Mutations in a nanobody designed against a DUF4878 domain-containing protein

A loop tyrosine, its ring available for nonpolar contact, marked the binding site on this DUF4878 domain-containing protein from Bacillales. Around it lay a leucine, a pair of prolines and several acidic residues. All structures and binding changes reported here were computed, and none was measured in a laboratory.

Target sequence: MKRLVTVLLGTIWLAGCGSSGPAVEELDRVPREVEEAIETEHSLQMIDNGTASYLVFRTYLSVKPEFETRGSTLIIDLKEAPPKSDQIKTHVYKVETDWKLDTIETRINGEPAPFAVITSI

Starting nanobody: EVQLVESGGGLVQPGGSLRLSCTASGMVFGIRLMGWYRQAPGNQRELAATIIGGTTKYYADSVKGRFTISRDKNTVYLQMNSLKPEDTAVYYCHLIIQRGLRIPESYWGQGTQVTVSS

Here is the predicted structure of the unmutated complex.
Amino acid sequence: MKRLVTVLLGTIWLAGCGSSGPAVEELDRVPREVEEAIETEHSLQMIDNGTASYLVFRTYLSVKPEFETRGSTLIIDLKEAPPKSDQIKTHVYKVETDWKLDTIETRINGEPAPFAVITSI
Amino acid sequence: EVQLVESGGGLVQPGGSLRLSCTASGMVFGIRLMGWYRQAPGNQRELAATIIGGTTKYYADSVKGRFTISRDKNTVYLQMNSLKPEDTAVYYCHLIIQRGLRIPESYWGQGTQVTVSS
Repeated sequence: MKRLVTVLLGTIWLAGCGSSGPAVEELDRVPREVEEAIETEHSLQMIDNGTASYLVFRTYLSVKPEFETRGSTLIIDLKEAPPKSDQIKTHVYKVETDWKLDTIETRINGEPAPFAVITSI
Repeated sequence: EVQLVESGGGLVQPGGSLRLSCTASGMVFGIRLMGWYRQAPGNQRELAATIIGGTTKYYADSVKGRFTISRDKNTVYLQMNSLKPEDTAVYYCHLIIQRGLRIPESYWGQGTQVTVSS
């Protein structure tokens, strides 16, 4: 049976009270076509499949993402914290693009961070 | 090539103080993190203290108020005061660098022993 309590954590955390901002979700399982497009030598990559944009961030540090919508811009601020392991972790954030977004702006620790590569698939 | 040189460990009585230092040399550009992890026998390596970016400091709860981390360019320091037997461990210098838009690189020192014993 579905649990309304689980929706509270995901939905309220992300929800703007107004027009329901875009859904952003860190994925536990990455779609195969997205995973195959990841270029592992880059720290920050965007992959777009026509229905969603996937922000890929590879780092040793732990990541605490913060999200903010300003007009048609989604700001994703990747706040880094001390690493919990000695391994690079690949974080993938799915952004639904059927919402009316013009731009996704990425920051690392508050500073604007350019994508090394943007891939359409 | 990046090298980490640690110093300052040793044997000290409970309540004593030690100051660890670690200098990064070589092709050290884009320092993202410098800090200290520690590992006691039989335990996993755990955070002691670290600096992310230029100024953001993190401490393990077990050392807050007793340890102070600081950084001057390519050298990170850990001032350890009011030392307890539970602080006995090998302390490893940790460096993460990022060159432009490439994946970050992680480096560890060889470790320096800190022993707090009567």

Residues were numbered sequentially along each chain, without an antibody numbering scheme. Each round was built on and compared with the parent sequence, meaning the best design up to that point.

Round 1. The nanobody received aspartate in place of Ser106, a CDR3 residue that rested against the target's Tyr60. The takeaway was that predicted binding deteriorated sharply, and the parent was kept. The variant could not be placed reliably on the target. A negative charge may have been poorly suited to a spot beside an aromatic ring, in a site that already carried acidic residues.

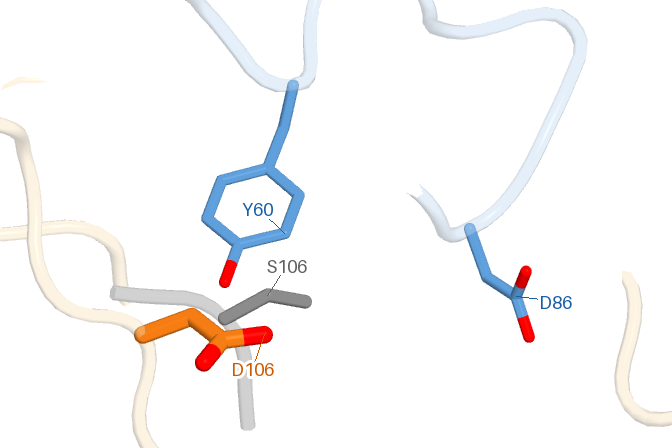
Aspartate in place of Ser106 near target Tyr60 and Asp86, with the old side chain in gray, the new one in orange and target residues in blue. These views use one predicted model apiece and draw its polar contacts as dashes; a bond that most other predictions lack is treated as absent in the text.

Round 2. Alanine was introduced in place of Leu33 in CDR1, which lay against the target's Leu61 and Pro83. The variant's predicted engagement with the target intensified, and it became the parent sequence. Ala33 reached only Leu61, and the nanobody's Tyr37 lost its hydrogen bond to the backbone of target Pro83. These losses did not explain the gain, although a smaller side chain may have eased crowding.

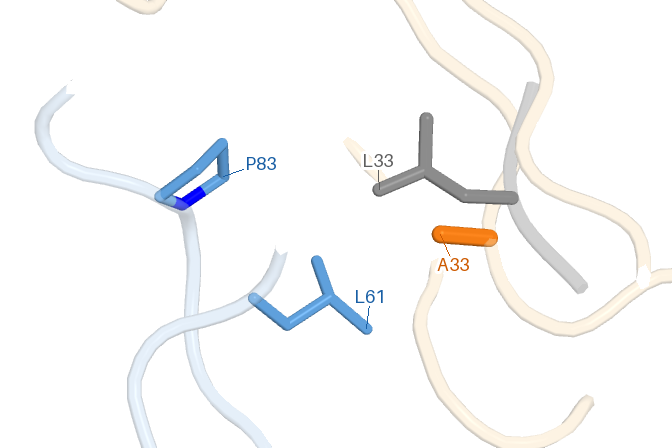
Alanine in place of Leu33, with target Leu61 and Pro83.

Round 3. The mutation was glutamine in place of Leu101 in CDR3. The leucine formed a backbone-to-backbone hydrogen bond with target Ser43 and leaned on target Pro114 and Ala116. Assessed against the target, the variant showed essentially no change in predicted affinity and was not adopted. Gln101 kept the Ser43 bond and Ala116 contact while hydrogen bonding to the backbone of target Pro114 and Phe115. Polar contacts apparently compensated for the lost nonpolar one.

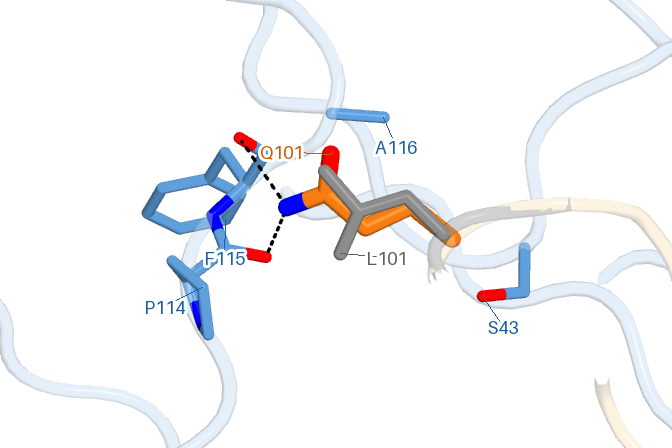
Glutamine in place of Leu101, with target Ser43, Pro114, Phe115 and Ala116.

Round 4. Histidine was tested in place of Gln98, a CDR3 residue hydrogen bonded to target Ser43. The upshot was weaker predicted binding, so the parent stood. No dependable binding geometry emerged, which left the cause uncertain. A rigid imidazole ring may have fitted less easily than a flexible amide.

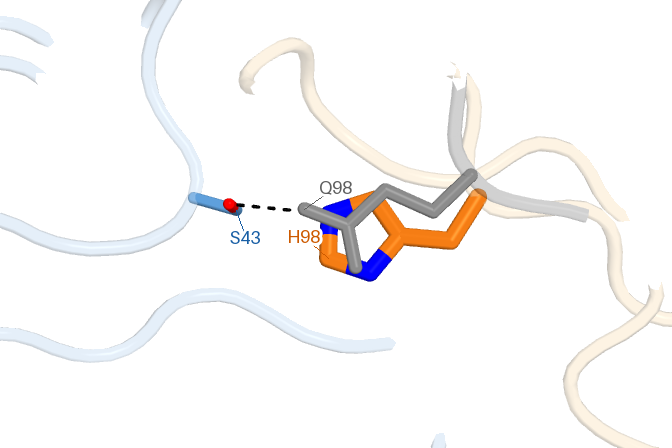
Histidine in place of Gln98, with target Ser43.

Round 5. The nanobody received tryptophan in place of Leu101, the CDR3 residue touching target Ser43, Pro114 and Ala116. This variant's modelled engagement faded, and it was set aside. Trp101 retained the backbone pairing with Ser43 and both nonpolar contacts, so no lost interaction accounted for the decline. Since glutamine had been tolerated, the bulk of the indole ring was a plausible cause.

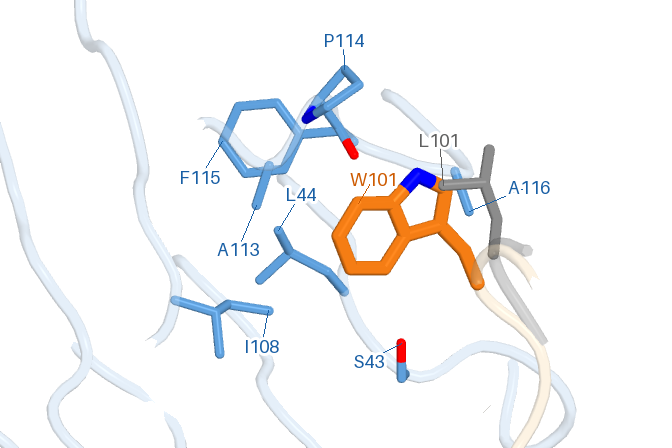
Tryptophan in place of Leu101, with target residues including Ser43, Pro114 and Ala116.

Round 6. Glutamine was introduced in place of Pro104, which sat against target Tyr60 from within CDR3. Against the target, the variant showed a gain in predicted affinity and became the parent. Gln104 lay along target Thr59 and Tyr60 and hydrogen bonded to Thr59, Glu80 and the Tyr60 backbone. The nanobody's Ile103 also gained side-chain contact with target Glu41, while its Ala33 drew away from target Leu61. An amide can both donate and accept hydrogen bonds, which probably let it satisfy polar groups that proline could not.

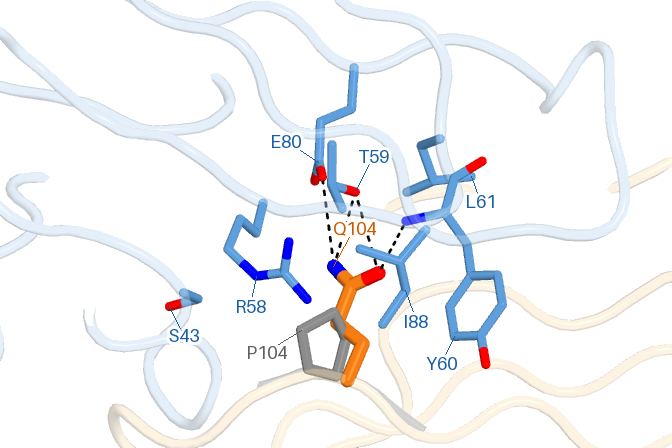
Glutamine in place of Pro104, with target residues including Thr59, Tyr60 and Glu80.

Round 7. The mutation was glycine in place of Ser106, the CDR3 serine beside target Tyr60. Predicted binding deteriorated, and the serine was retained. Gly106 only grazed the tyrosine, although the nanobody's Ile96 gained contact with it. Together with the aspartate result, this suggested that the position was best served by a small, uncharged side chain. Glycine may also have loosened the loop.

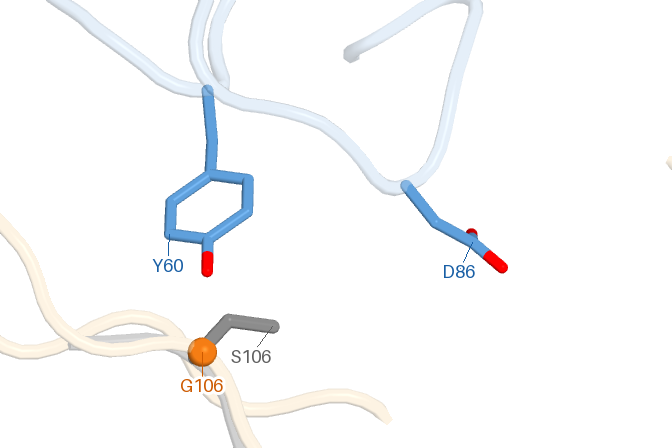
Glycine in place of Ser106, with target Tyr60 and Asp86.

Round 8. Tryptophan was tested in place of Ile52, a CDR2 residue nestled against target Leu61, Glu80, Ala81 and Pro82. The variant's computed engagement fell steeply, and the parent was unchanged. Trp52 made only glancing contact with Leu61 and Glu80. Elsewhere, the nanobody's Leu47 left target Pro82, and its Tyr58 and Trp108 lost their hydrogen bonds to the target's Glu80 backbone and Asp86, respectively. Such widespread losses suggested that the ring was too large and displaced the nanobody.

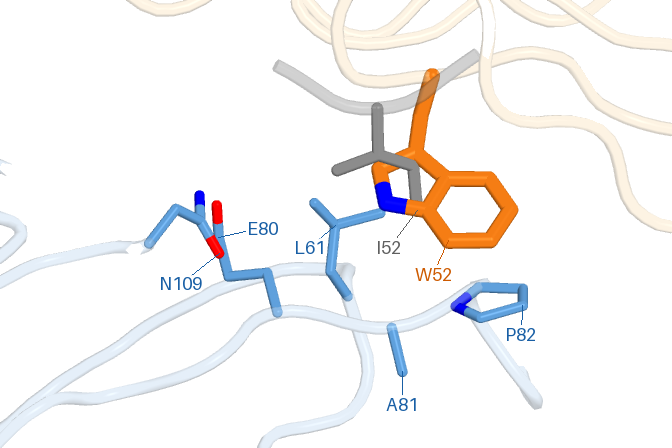
Tryptophan in place of Ile52, with target residues including Leu61, Glu80, Ala81 and Pro82.

Round 9. The nanobody received asparagine in place of Ile103 in CDR3. The isoleucine paired its backbone with that of target Glu41 and lay against target Glu41, Arg58 and Ile88. The comparison showed a loss in predicted affinity, and the mutation was dropped. Asn103 still touched Glu41 and Ile88 and hydrogen bonded to target Arg58 and the backbone of target Thr40, but the Glu41 backbone pairing was gone. The new polar contacts apparently could not replace that pairing and the branched, nonpolar side chain.

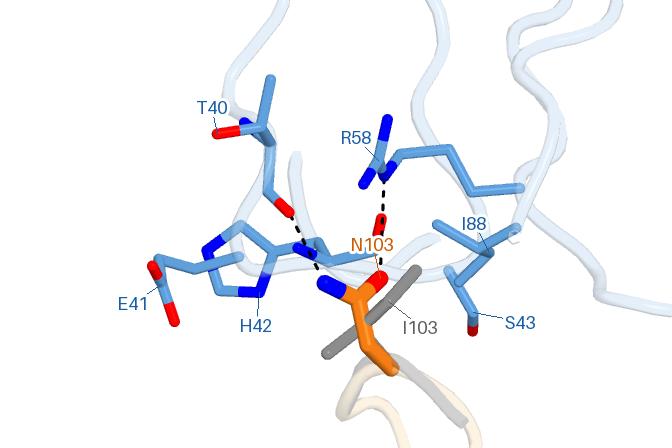
Asparagine in place of Ile103, with target residues including Thr40, Glu41, Arg58 and Ile88.

Round 10. Lysine was introduced in place of Arg102, a CDR3 residue that only brushed target Glu41, His42 and Ser43. Predicted binding held steady, and the parent was kept. Lys102 remained at the fringe of Glu41 and Ser43, while the nanobody's Ile96 gained contact with target Tyr60. Exchanging one positive side chain for another probably mattered little at so peripheral a position.

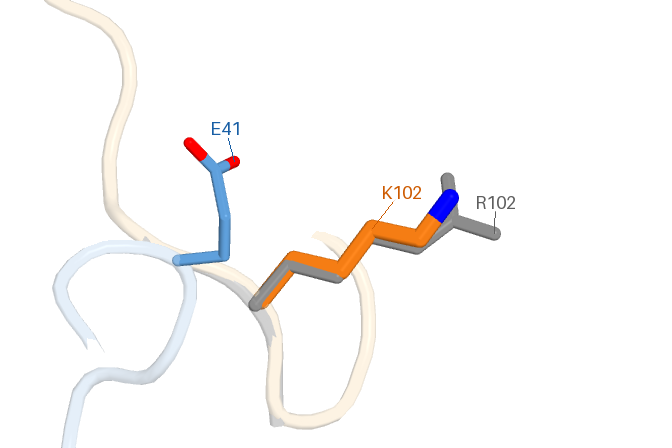
Lysine in place of Arg102, with target Glu41.

Round 11. The mutation was methionine in place of Gln104, the CDR3 residue hydrogen bonded to target Thr59, Glu80 and the Tyr60 backbone. The variant's expected engagement weakened, so glutamine stayed. Met104 still lay along Thr59 and Tyr60 but made none of those bonds, and the nanobody's Leu101 lost its backbone pairing with target Ser43. Because methionine is similar in size, the result pointed to the amide as the source of glutamine's advantage.

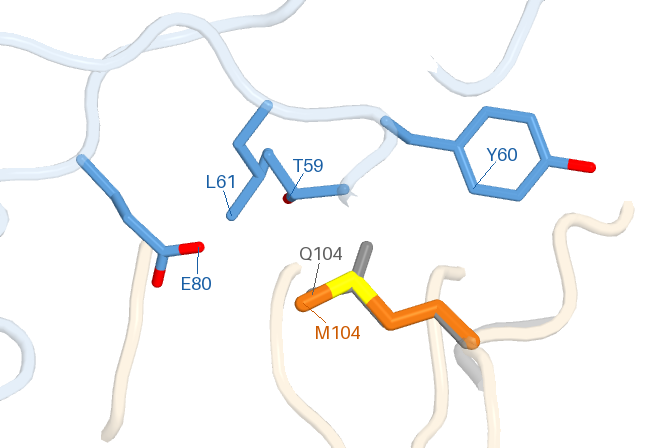
Methionine in place of Gln104, with target Thr59, Tyr60, Leu61 and Glu80.

Round 12. Aspartate was tested in place of Thr50, a CDR2 residue resting on target Pro82. Predicted affinity for the target was about the same, and the variant was not carried forward. Asp50 skimmed target Pro82 and Pro83, and the nanobody's Gln104 lost its hydrogen bond to target Glu80. Neither the threonine contact nor that particular bond appeared essential.

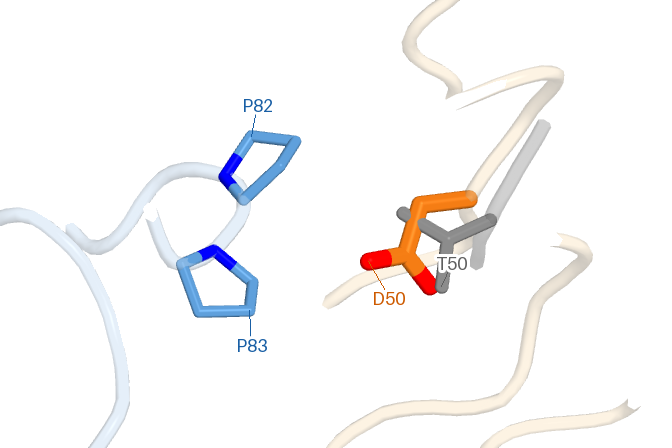
Aspartate in place of Thr50, with target Pro82 and Pro83.

Round 13. The nanobody received asparagine in place of Arg32, leucine in place of Tyr58 and phenylalanine in place of Ile103. Arg32 in CDR1 formed a salt bridge with target Glu80, while Tyr58 in CDR2 bonded to the Glu80 backbone and covered target Ala81 and Pro82. Ile103 touched target Glu41, Arg58 and Ile88. Predicted binding deteriorated severely, and all three mutations were discarded. No credible complex was obtained. Removing the positive charge or crowding position 103 could have contributed, but the effects could not be separated.

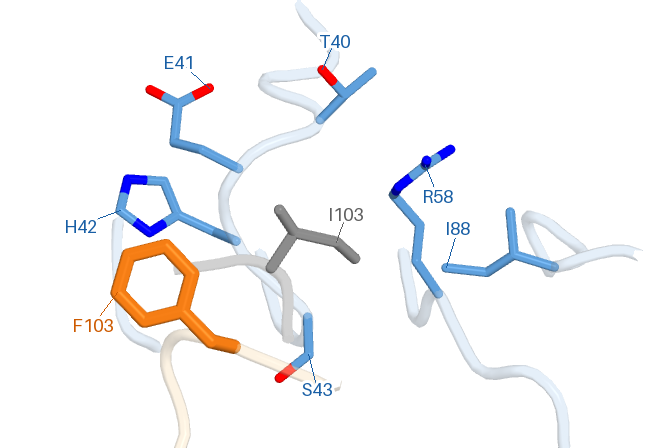
Phenylalanine in place of Ile103, with target residues including Glu41, Arg58 and Ile88.

Round 14. This variant combined valine in place of Ile52, glycine in place of Tyr58 and valine in place of Ile103. The first two, in CDR2, touched the target's Glu80 to Pro82 stretch, with Ile52 also reaching target Leu61. Ile103 met target Glu41, Arg58 and Ile88. The variant's predicted engagement intensified, making it the parent. Val52 held Leu61 and Pro82, Gly58 scarcely reached Pro82, and Val103 kept the Glu41 backbone pairing while lying against Glu41 and target His42. In the nanobody framework, Tyr37 moved from target Pro83 to Ser85 and Asp86, bonding to the Ser85 backbone, and Leu47 left Pro82. The bond from nanobody Gln98 to target Ser43 also lapsed. Smaller side chains may have let the nanobody settle differently, but no single mutation could be credited.

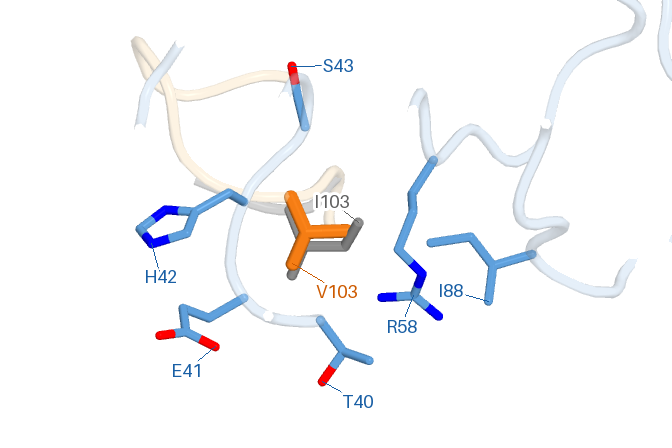
Valine in place of Ile103, with target residues including Glu41, His42, Arg58 and Ile88.

Round 15. Alanine was introduced in place of Val52, which bridged target Leu61 and Pro82 from CDR2. Against the target, the variant lost predicted affinity, and valine was kept. Ala52 reached only Pro82, although the nanobody's Gln98 regained its bond to target Ser43. With tryptophan also disfavored, this nonpolar patch seemed to call for a side chain of intermediate size.

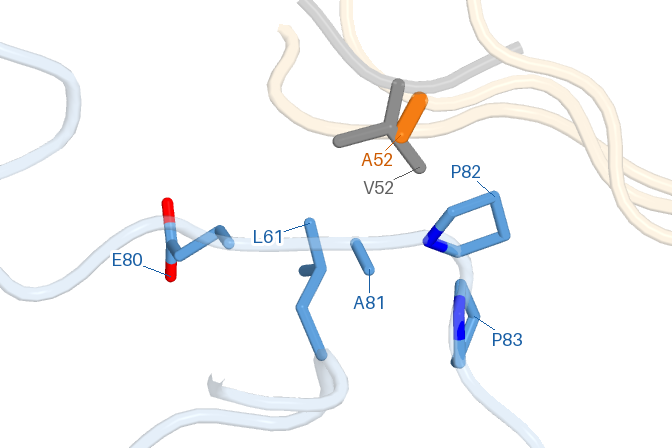
Alanine in place of Val52, with target residues including Leu61 and Pro82.

Round 16. The mutation was alanine in place of Val103, the CDR3 residue paired with the backbone of target Glu41 and touching Glu41 and target His42. Predicted binding declined, and the parent remained. Ala103 preserved its Glu41 interactions but lost His42, while the nanobody's Gln98 again bonded to target Ser43. Backbone pairing alone was apparently insufficient, and a branched side chain probably helped by filling space and favoring an extended backbone.

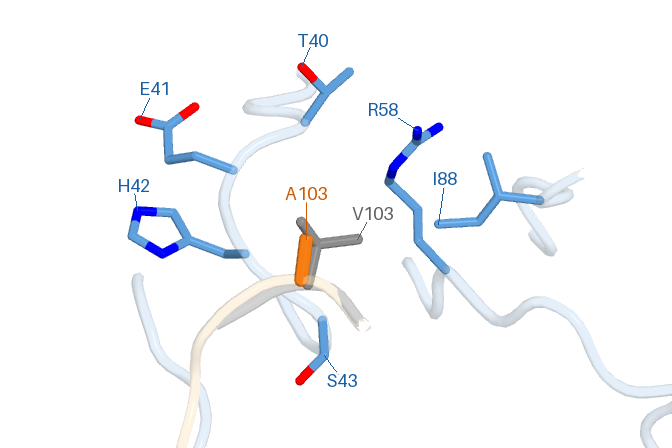
Alanine in place of Val103, with target residues including Glu41 and His42.

The best design overall came from round 14 and carried Ala33, Val52, Gly58, Val103 and Gln104. Its predicted binding was far better than that of the starting nanobody, and its interface was modelled with confidence.

Final nanobody: EVQLVESGGGLVQPGGSLRLSCTASGMVFGIRAMGWYRQAPGNQRELAATIVGGTTKGYADSVKGRFTISRDKNTVYLQMNSLKPEDTAVYYCHLIIQRGLRVQESYWGQGTQVTVSS

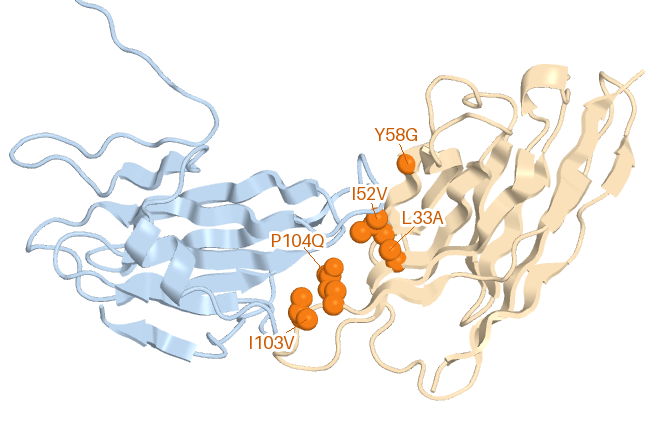
The whole final complex, with the target in pale blue, the nanobody in pale orange and side chains that differ from the start as orange spheres.

The predictions favored a nanobody whose CDR3 paired its backbone with target Ser43 and Glu41 through positions 101 and 103. Position 101 accepted leucine or glutamine, and position 103 did best with a branched, nonpolar residue. Around target Tyr60, they favored glutamine at nanobody position 104 to bond with Thr59 and the Tyr60 backbone, and serine at 106, with nanobody Ile96 adding nonpolar contact. The target's Leu61 and Pro82 suited a medium aliphatic side chain at nanobody position 52, and alanine was preferred to leucine at 33. In the final model, the nanobody's Arg32 and Arg45 formed salt bridges with target Glu80 and Asp86, respectively, and its Tyr37 and Trp108 also met Asp86, though none of these was tested alone. The predictions argued against tryptophan at nanobody positions 52 and 101, alanine at 52 and 103, histidine at 98, asparagine at 103, methionine at 104, and aspartate or glycine at 106.